# Substitutions in a nanobody against a DUF86 domain-containing protein

The target is the DUF86 domain-containing protein from Desulfuribacillus alkaliarsenatis.

Target sequence: MLTKKIADLQKNILLLEQIKAEISIDNLHEDEVKYWAIERGLQLSVEIVIDIANILISANDWETPDTYRETLLKLGEKEIVPKAFAEKISGMAHFRNILVHDYLEMDENILKEVLTVGIADIVKYIDYVNRYLKS

Starting nanobody (VHH), numbered sequentially along the chain: QVQLQESGGGLVQAGGSLRLSCAASGSISRIYNMGWYRQAPGKEREFVAGIFNNGNTNYADSVKGRFTISRDNDTVYLQMNSLKPEDTAVYYCAALASTRDDPESVDMYWGQGTQVTVSS

All structures and effects on binding described here are computed predictions, not measurements.

## N58W

The first candidate replaces N58, in the binder's CDR2, which rests against target L14. The predicted change in binding for N58W is an increase, and the candidate becomes the parent sequence.

W58 spans target A7, Q10, K11 and L14. Elsewhere, binder N33 gains a hydrogen bond to target E17, and binder F47 meets target Q18. The broad indole ring probably helps by covering helix surface that asparagine is too small to reach.

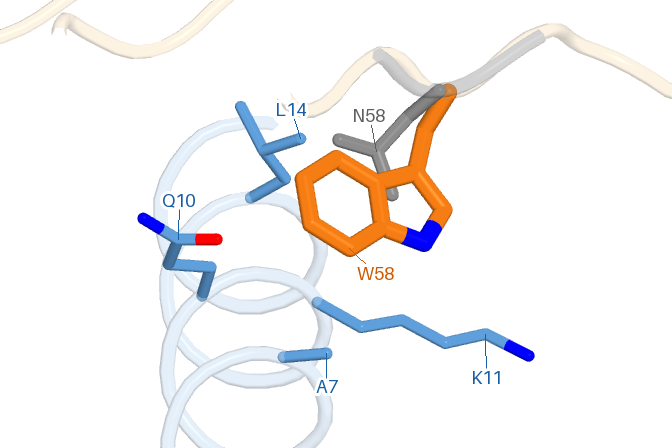
N58W with target A7, Q10, K11 and L14, showing the old side chain in gray, the new one in orange and target residues in blue. The close-ups each come from a single predicted structure, whose polar contacts are dashed; the text counts only contacts that most of the models share.

## F52L, N54S and E104D

In CDR2, F52 lies against target Q10 and L14, and N54 hydrogen-bonds to Q10. In CDR3, E104 forms a salt bridge with target K124. The modelled effect of these substitutions is to weaken binding greatly, so the parent sequence stays.

No reliable binding geometry emerges. Loss of the aromatic ring at position 52 is one plausible cause, although it cannot be separated from the other changes.

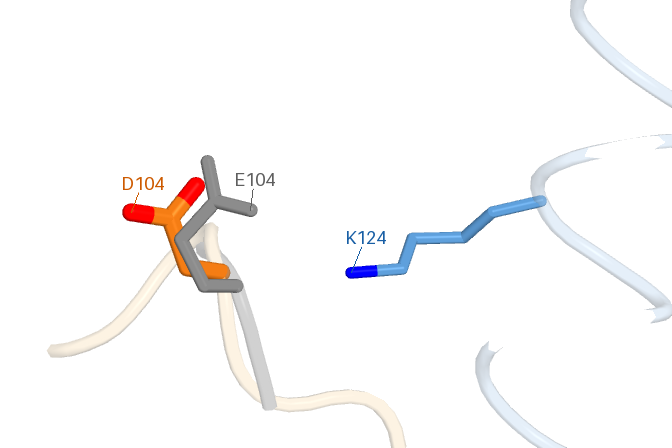
E104D beside target K124, with the candidate overlaid on the parent pose.

## Y32F, F52N and E104Q

Y32, in CDR1, contacts target V123, K124 and D127. It changes along with binder F52, which covers target Q10 and L14, and binder E104, the partner of K124. The computed outcome for engagement of the target is a large loss, and the candidate is dropped.

The binder cannot be placed with confidence. A hydroxyl, a hydrophobic ring and a charge disappear together, and any of them could matter.

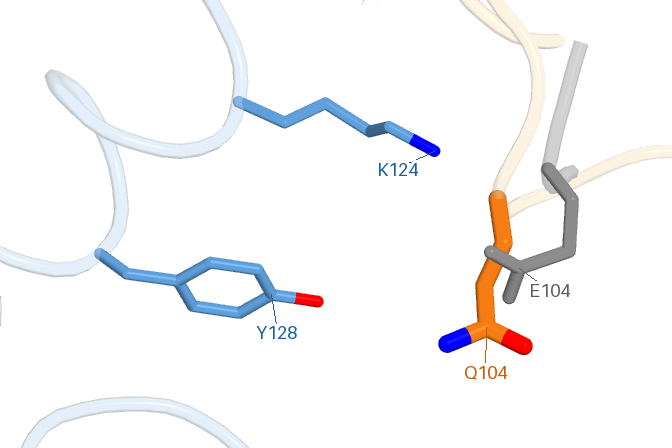
E104Q with target K124 and Y128, overlaid on the parent pose.

## Y32L, N53L and V106L

Leucine replaces binder Y32, which sits on target V123, K124 and D127; binder N53, which grazes D127; and binder V106, which meets target A120 and K124 from CDR3. These substitutions are expected to lower affinity sharply and are not kept.

The resulting pose is uncertain. Added aliphatic surface apparently cannot stand in for the shapes or polar groups of the original residues.

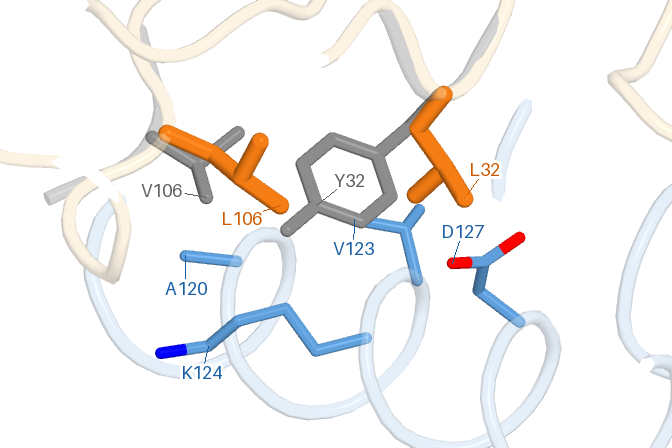
V106L and Y32L with target A120, V123, K124 and D127, overlaid on the parent pose.

## Y32S, L96N and E104G

Binder Y32 covers target V123, K124 and D127. From CDR3, L96 touches target I119 and V123, and E104 pairs with K124. After these substitutions, predicted affinity is much lower, and the parent sequence is retained.

S32 hydrogen-bonds to target D127 and N96 to target E17, while G104 keeps only a backbone hydrogen bond to K124. New hydrogen bonds must compete with water, and probably fail to repay the lost packing and salt bridge.

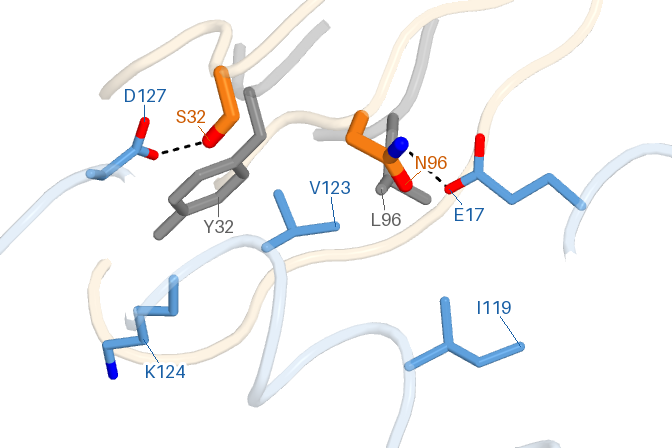
Y32S and L96N with target E17, I119, V123, K124 and D127.

## R30N, Y32N, N33Y and N56D

In CDR1, R30 forms a salt bridge with target D127, Y32 lies against that same residue, and N33 bonds to target E17. In CDR2, N56 bonds to target Q10. The predicted change in binding is a large decrease, and nothing is carried forward.

The new contacts cannot be assigned reliably. Removing both the charge and the ring that engage D127 may contribute.

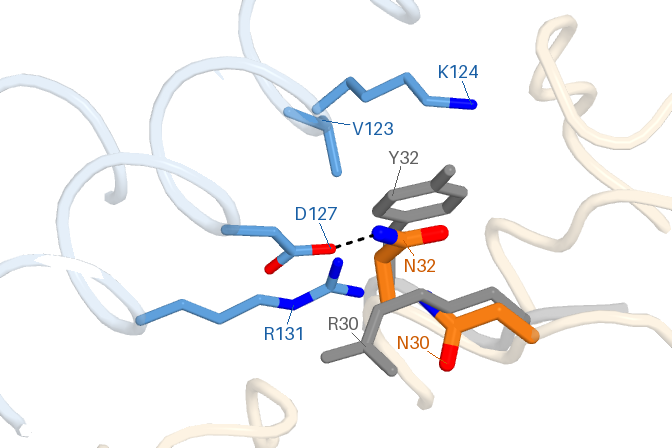
Y32N and R30N with target V123, K124, D127 and R131.

## R30K, F52V and N53D

Binder R30 pairs with target D127, which binder N53 only brushes, while binder F52 rests on target Q10 and L14. What these substitutions do in the model is weaken binding severely, and the candidate is set aside.

No well-defined complex results. Valine may leave a gap where the ring sat, and aspartate at position 53 could repel D127.

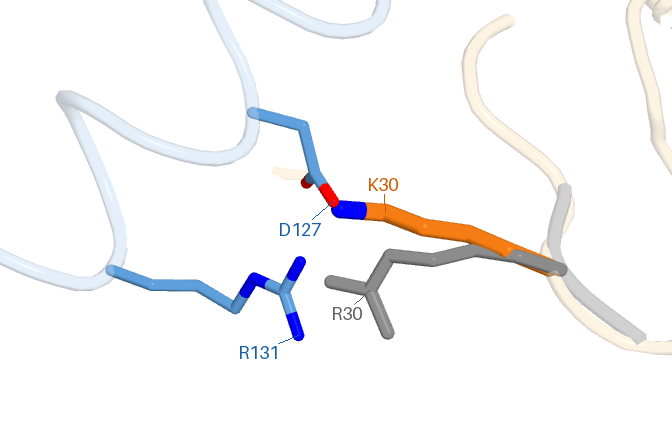
R30K with target D127 and R131, overlaid on the parent pose.

## R30L, F52N, N54F and V106I

This candidate alters binder R30 at target D127, binder F52 and N54 around target Q10, and binder V106 at target A120 and K124. The predicted outcome for target engagement is a heavy loss, leaving the parent sequence unchanged.

Without a dependable pose, contacts offer no explanation. A ring at position 54 does not appear to compensate for losing one at 52 in this combination.

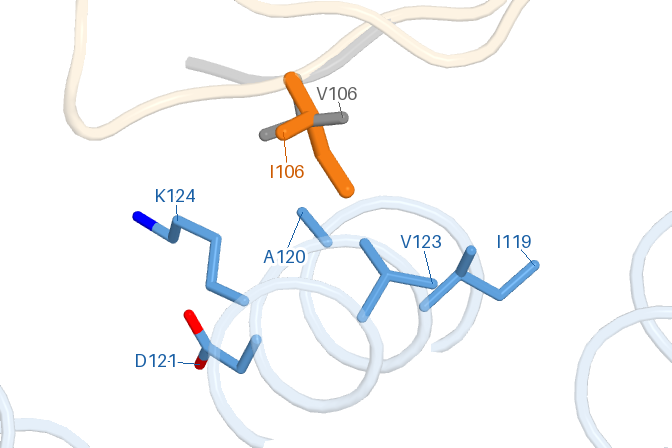
V106I with target I119, A120, D121, V123 and K124, overlaid on the parent pose.

## W58N, E104D and M108F

Binder W58 covers target A7, Q10, K11 and L14. In CDR3, E104 pairs with target K124 and M108 touches target E17. Together the substitutions are expected to lower affinity greatly, and they are discarded.

N58 reaches only L14, D104 loses the salt bridge, and F108 still touches E17. Reversing the favorable N58W substitution likely explains part of the loss, since the accompanying contacts of binder N33 and F47 also vanish.

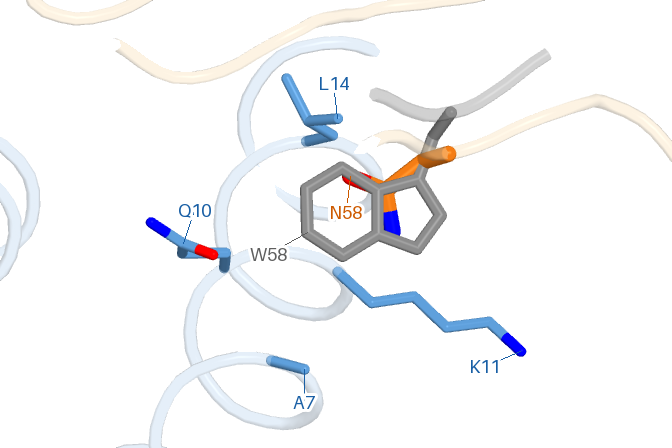
W58N with target A7, Q10, K11 and L14.

## R30Q, N33D and N54Q

Binder R30, N33 and N54 make polar contacts with target D127, E17 and Q10, respectively. After their replacement, computed affinity is far lower, and the parent sequence stands.

The binder's position is unresolved, but electrostatics suggests a reason: Q30 cannot form a salt bridge, and D33 would put a negative charge beside the acidic E17.

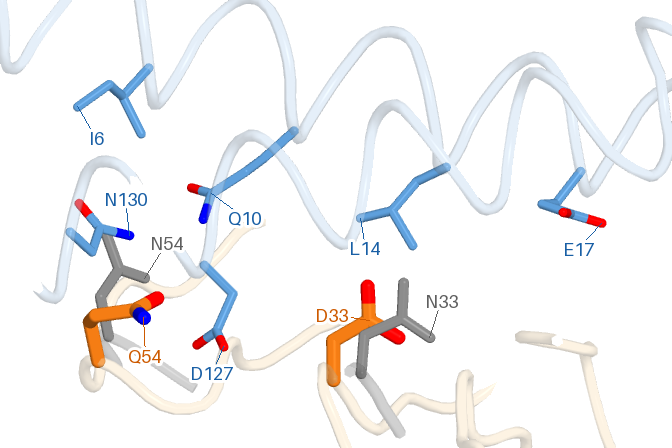
N54Q and N33D with target I6, Q10, L14, E17, D127 and N130.

## N33M, F52W and M108R

Binder N33 and M108 both contact target E17, while binder F52 lies on target Q10 and L14. The predicted change in binding is an increase, and this candidate becomes the parent sequence.

M33 now rests on L14, and W52 extends the ring's reach to target I13 and V123. R108 forms a salt bridge with E17 and hydrogen-bonds to its backbone. Wider hydrophobic coverage and a complementary charge probably outweigh some packing lost elsewhere, though no single substitution can be credited.

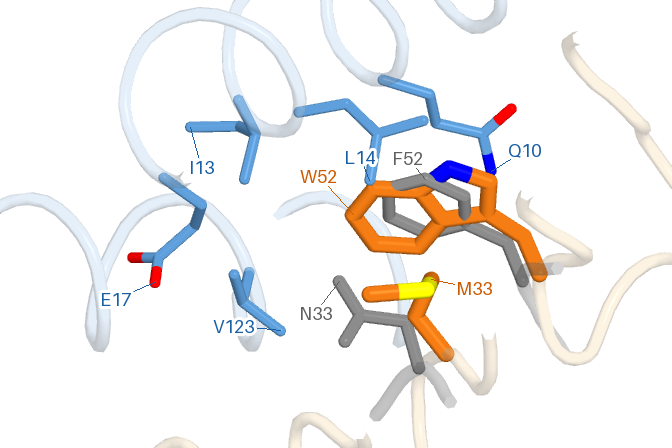
F52W and N33M with target Q10, I13, L14, E17 and V123.

## N53Y, N54S, L96F and P103A

In CDR2, N53 now bonds to target D127, and N54 contacts target Q10 and N130. In CDR3, L96 touches target E17, and the P103 backbone bonds to target K124. The modelled effect is to weaken binding greatly, so the candidate is not retained.

Y53 has no stable contact and S54 loses N130, whereas A103 keeps the backbone bond and F96 adds target I13, I119 and V123. The CDR2 losses may therefore dominate.

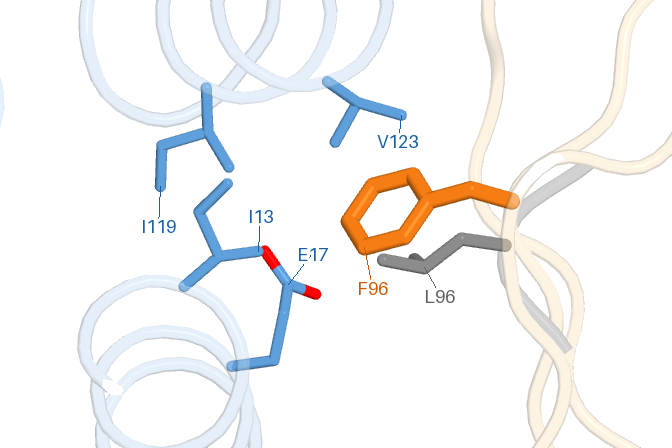
L96F with target I13, E17, I119 and V123.

## R30S, P103R, V106L and R108K

Binder R30 and R108 pair with target D127 and E17, respectively, while binder P103 and V106 both contact target K124. The computed outcome for engagement is a loss, and the parent sequence remains.

S30 disengages, L106 packs as valine did, and K108 keeps only the salt bridge. R103 gains contacts, including a salt bridge to target D121, but these seem insufficient to offset what the two original arginines provided.

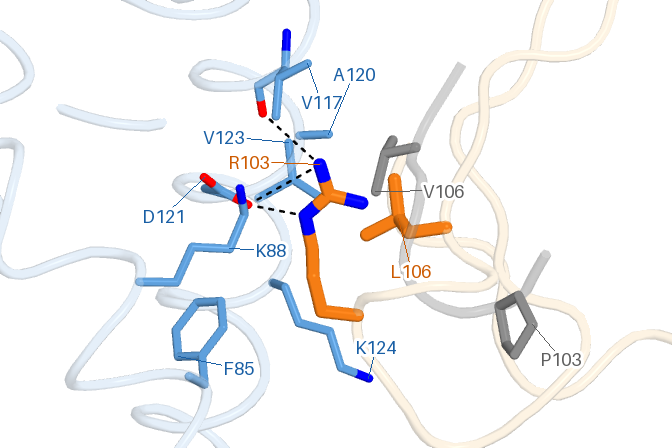
V106L and P103R with target F85, V117, A120, D121, V123 and K124.

## N54D, W58R and V106G

Binder N54 contacts target Q10 and N130, binder W58 covers target A7, K11 and L14, and binder V106 meets target A120, V123 and K124. These substitutions are expected to lower affinity steeply and are not adopted.

The complex is too uncertain to inspect. R58 could repel K11, while glycine removes a packing side chain and may loosen CDR3.

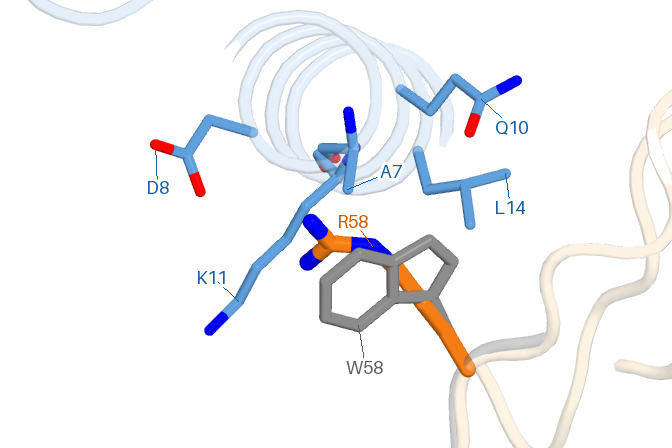
W58R with target A7, D8, Q10, K11 and L14, overlaid on the parent pose.

## M33I, W52H and E104W

Binder M33 and W52 share target L14, with the tryptophan also reaching target Q10, I13 and V123. Binder E104 pairs with target K124. After these substitutions, predicted affinity is much lower, and the candidate is dropped.

The binder adopts a different pose, with H52 bonded to target D107 and W104 against a patch including target M92, F95 and V114. The smaller, more polar histidine may no longer anchor the original site.

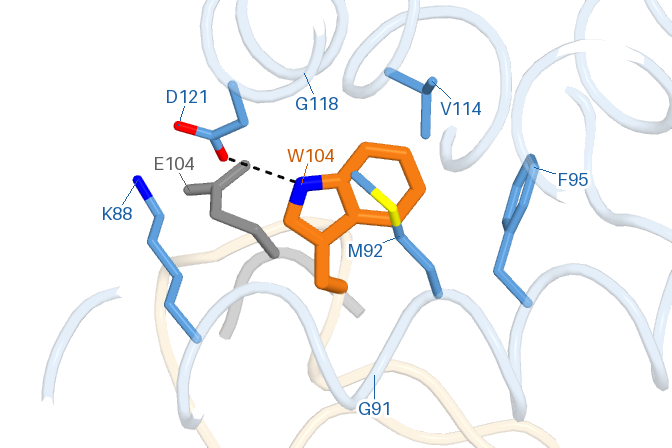
E104W with target G91, M92, F95, V114, G118 and D121, with the parent binder overlaid on the new pose.

## N54D, W58F, L96F and R100E

In CDR2, N54 contacts target Q10 and N130, and W58 covers target A7, K11 and L14. In CDR3, L96 touches target E17, while R100 has no persistent partner. The predicted change in binding is an increase, making this candidate the parent sequence.

D54 hydrogen-bonds to both Q10 and N130, F58 keeps the tryptophan's contacts and adds Q10, and F96 adds target I13, I119 and V123. Framework Y37 and R45 also gain contacts, while E100 remains unengaged. Fuller packing plausibly contributes, but N54D and L96F each also occur in a rejected candidate, so the accompanying substitutions seem to matter.

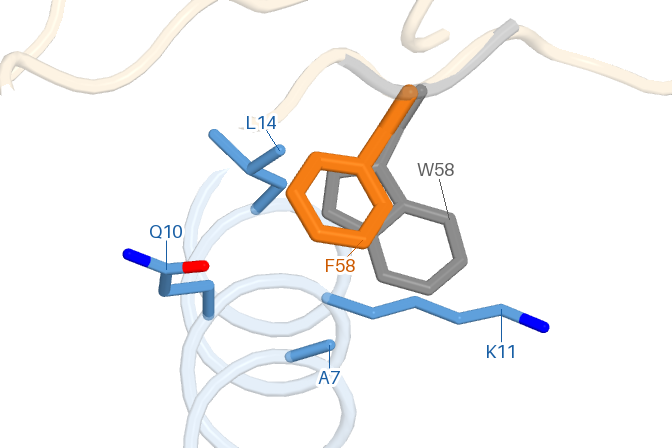
W58F with target A7, Q10, K11 and L14.

## R30K

Binder R30 lies against target D127 and forms a salt bridge with it, close to the positive target R131. R30K is predicted to leave binding about as it is, and the parent sequence keeps arginine.

K30 loses the packing but preserves both the salt bridge and the proximity to R131, suggesting that charge matters more than shape here.

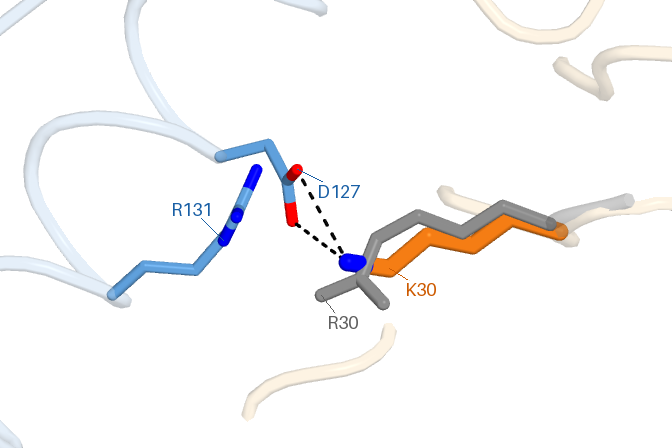
R30K with target D127 and R131.

## Y32R, W52Y and R108Q

Binder Y32 rests on target V123 and D127, binder W52 spans target Q10, I13, L14, V123 and I126, and binder R108 pairs with target E17. The computed outcome for engagement is a large loss, and the parent sequence is kept.

No trustworthy pose is obtained. Reduced aromatic coverage and removal of the charge facing E17 are both plausible causes.

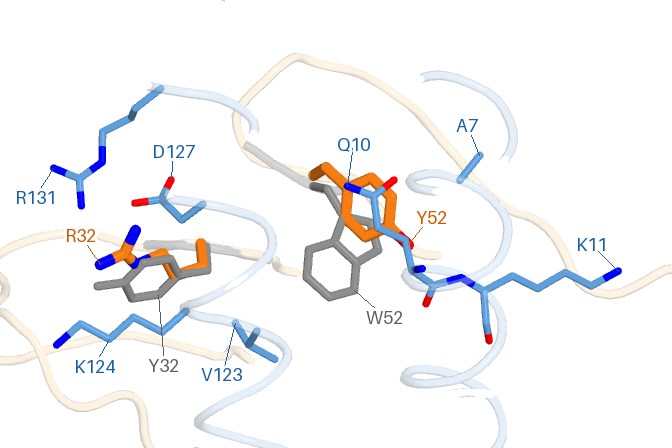
W52Y and Y32R with target A7, Q10, K11, V123, K124, D127 and R131, overlaid on the parent pose.

## Final sequence and predicted preferences

The best design overall carries N33M, F52W, N54D, N58F, L96F, R100E and M108R relative to the start. It is predicted to bind far better than the starting nanobody, with a confidently modelled interface.

Final sequence: QVQLQESGGGLVQAGGSLRLSCAASGSISRIYMMGWYRQAPGKEREFVAGIWNDGNTFYADSVKGRFTISRDNDTVYLQMNSLKPEDTAVYYCAAFASTEDDPESVDRYWGQGTQVTVSS

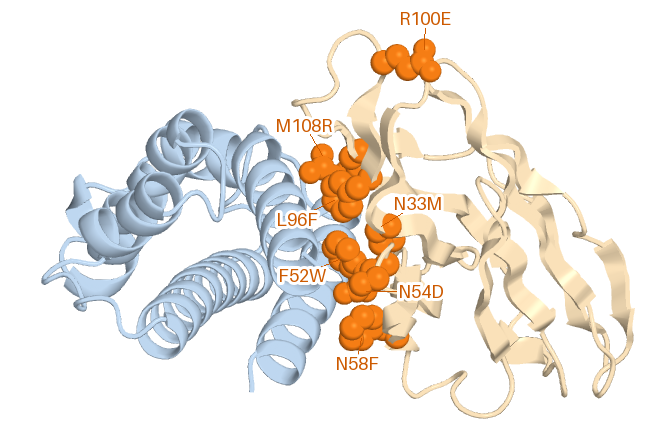
The final complex, with the target in pale blue, the binder in pale orange and side chains that differ from the start as orange spheres.

The predictions favor broad aromatic side chains over the target's helical surface around I13, L14, I119 and V123. In the binder, these are tryptophan at 52, phenylalanine at 96 and either ring at 58, supported by Y32, M33, F47 and V106. Only N58W shows a gain in isolation; the other gains belong to combinations.

Around this core, the predictions favor complementary polar groups: arginine or lysine at binder position 30 for target D127, and arginine at 108 for target E17. Short hydrogen-bonding side chains suit binder positions 53, 54 and 56, which engage target D127, N130 and Q10.

The predictions disfavor combinations that shrink position 52, replace Y32 or N53, or trade hydrophobic packing for small polar residues. They also suggest avoiding new like charges beside target K11, E17 or D127, and preserving established interactions when adding new ones.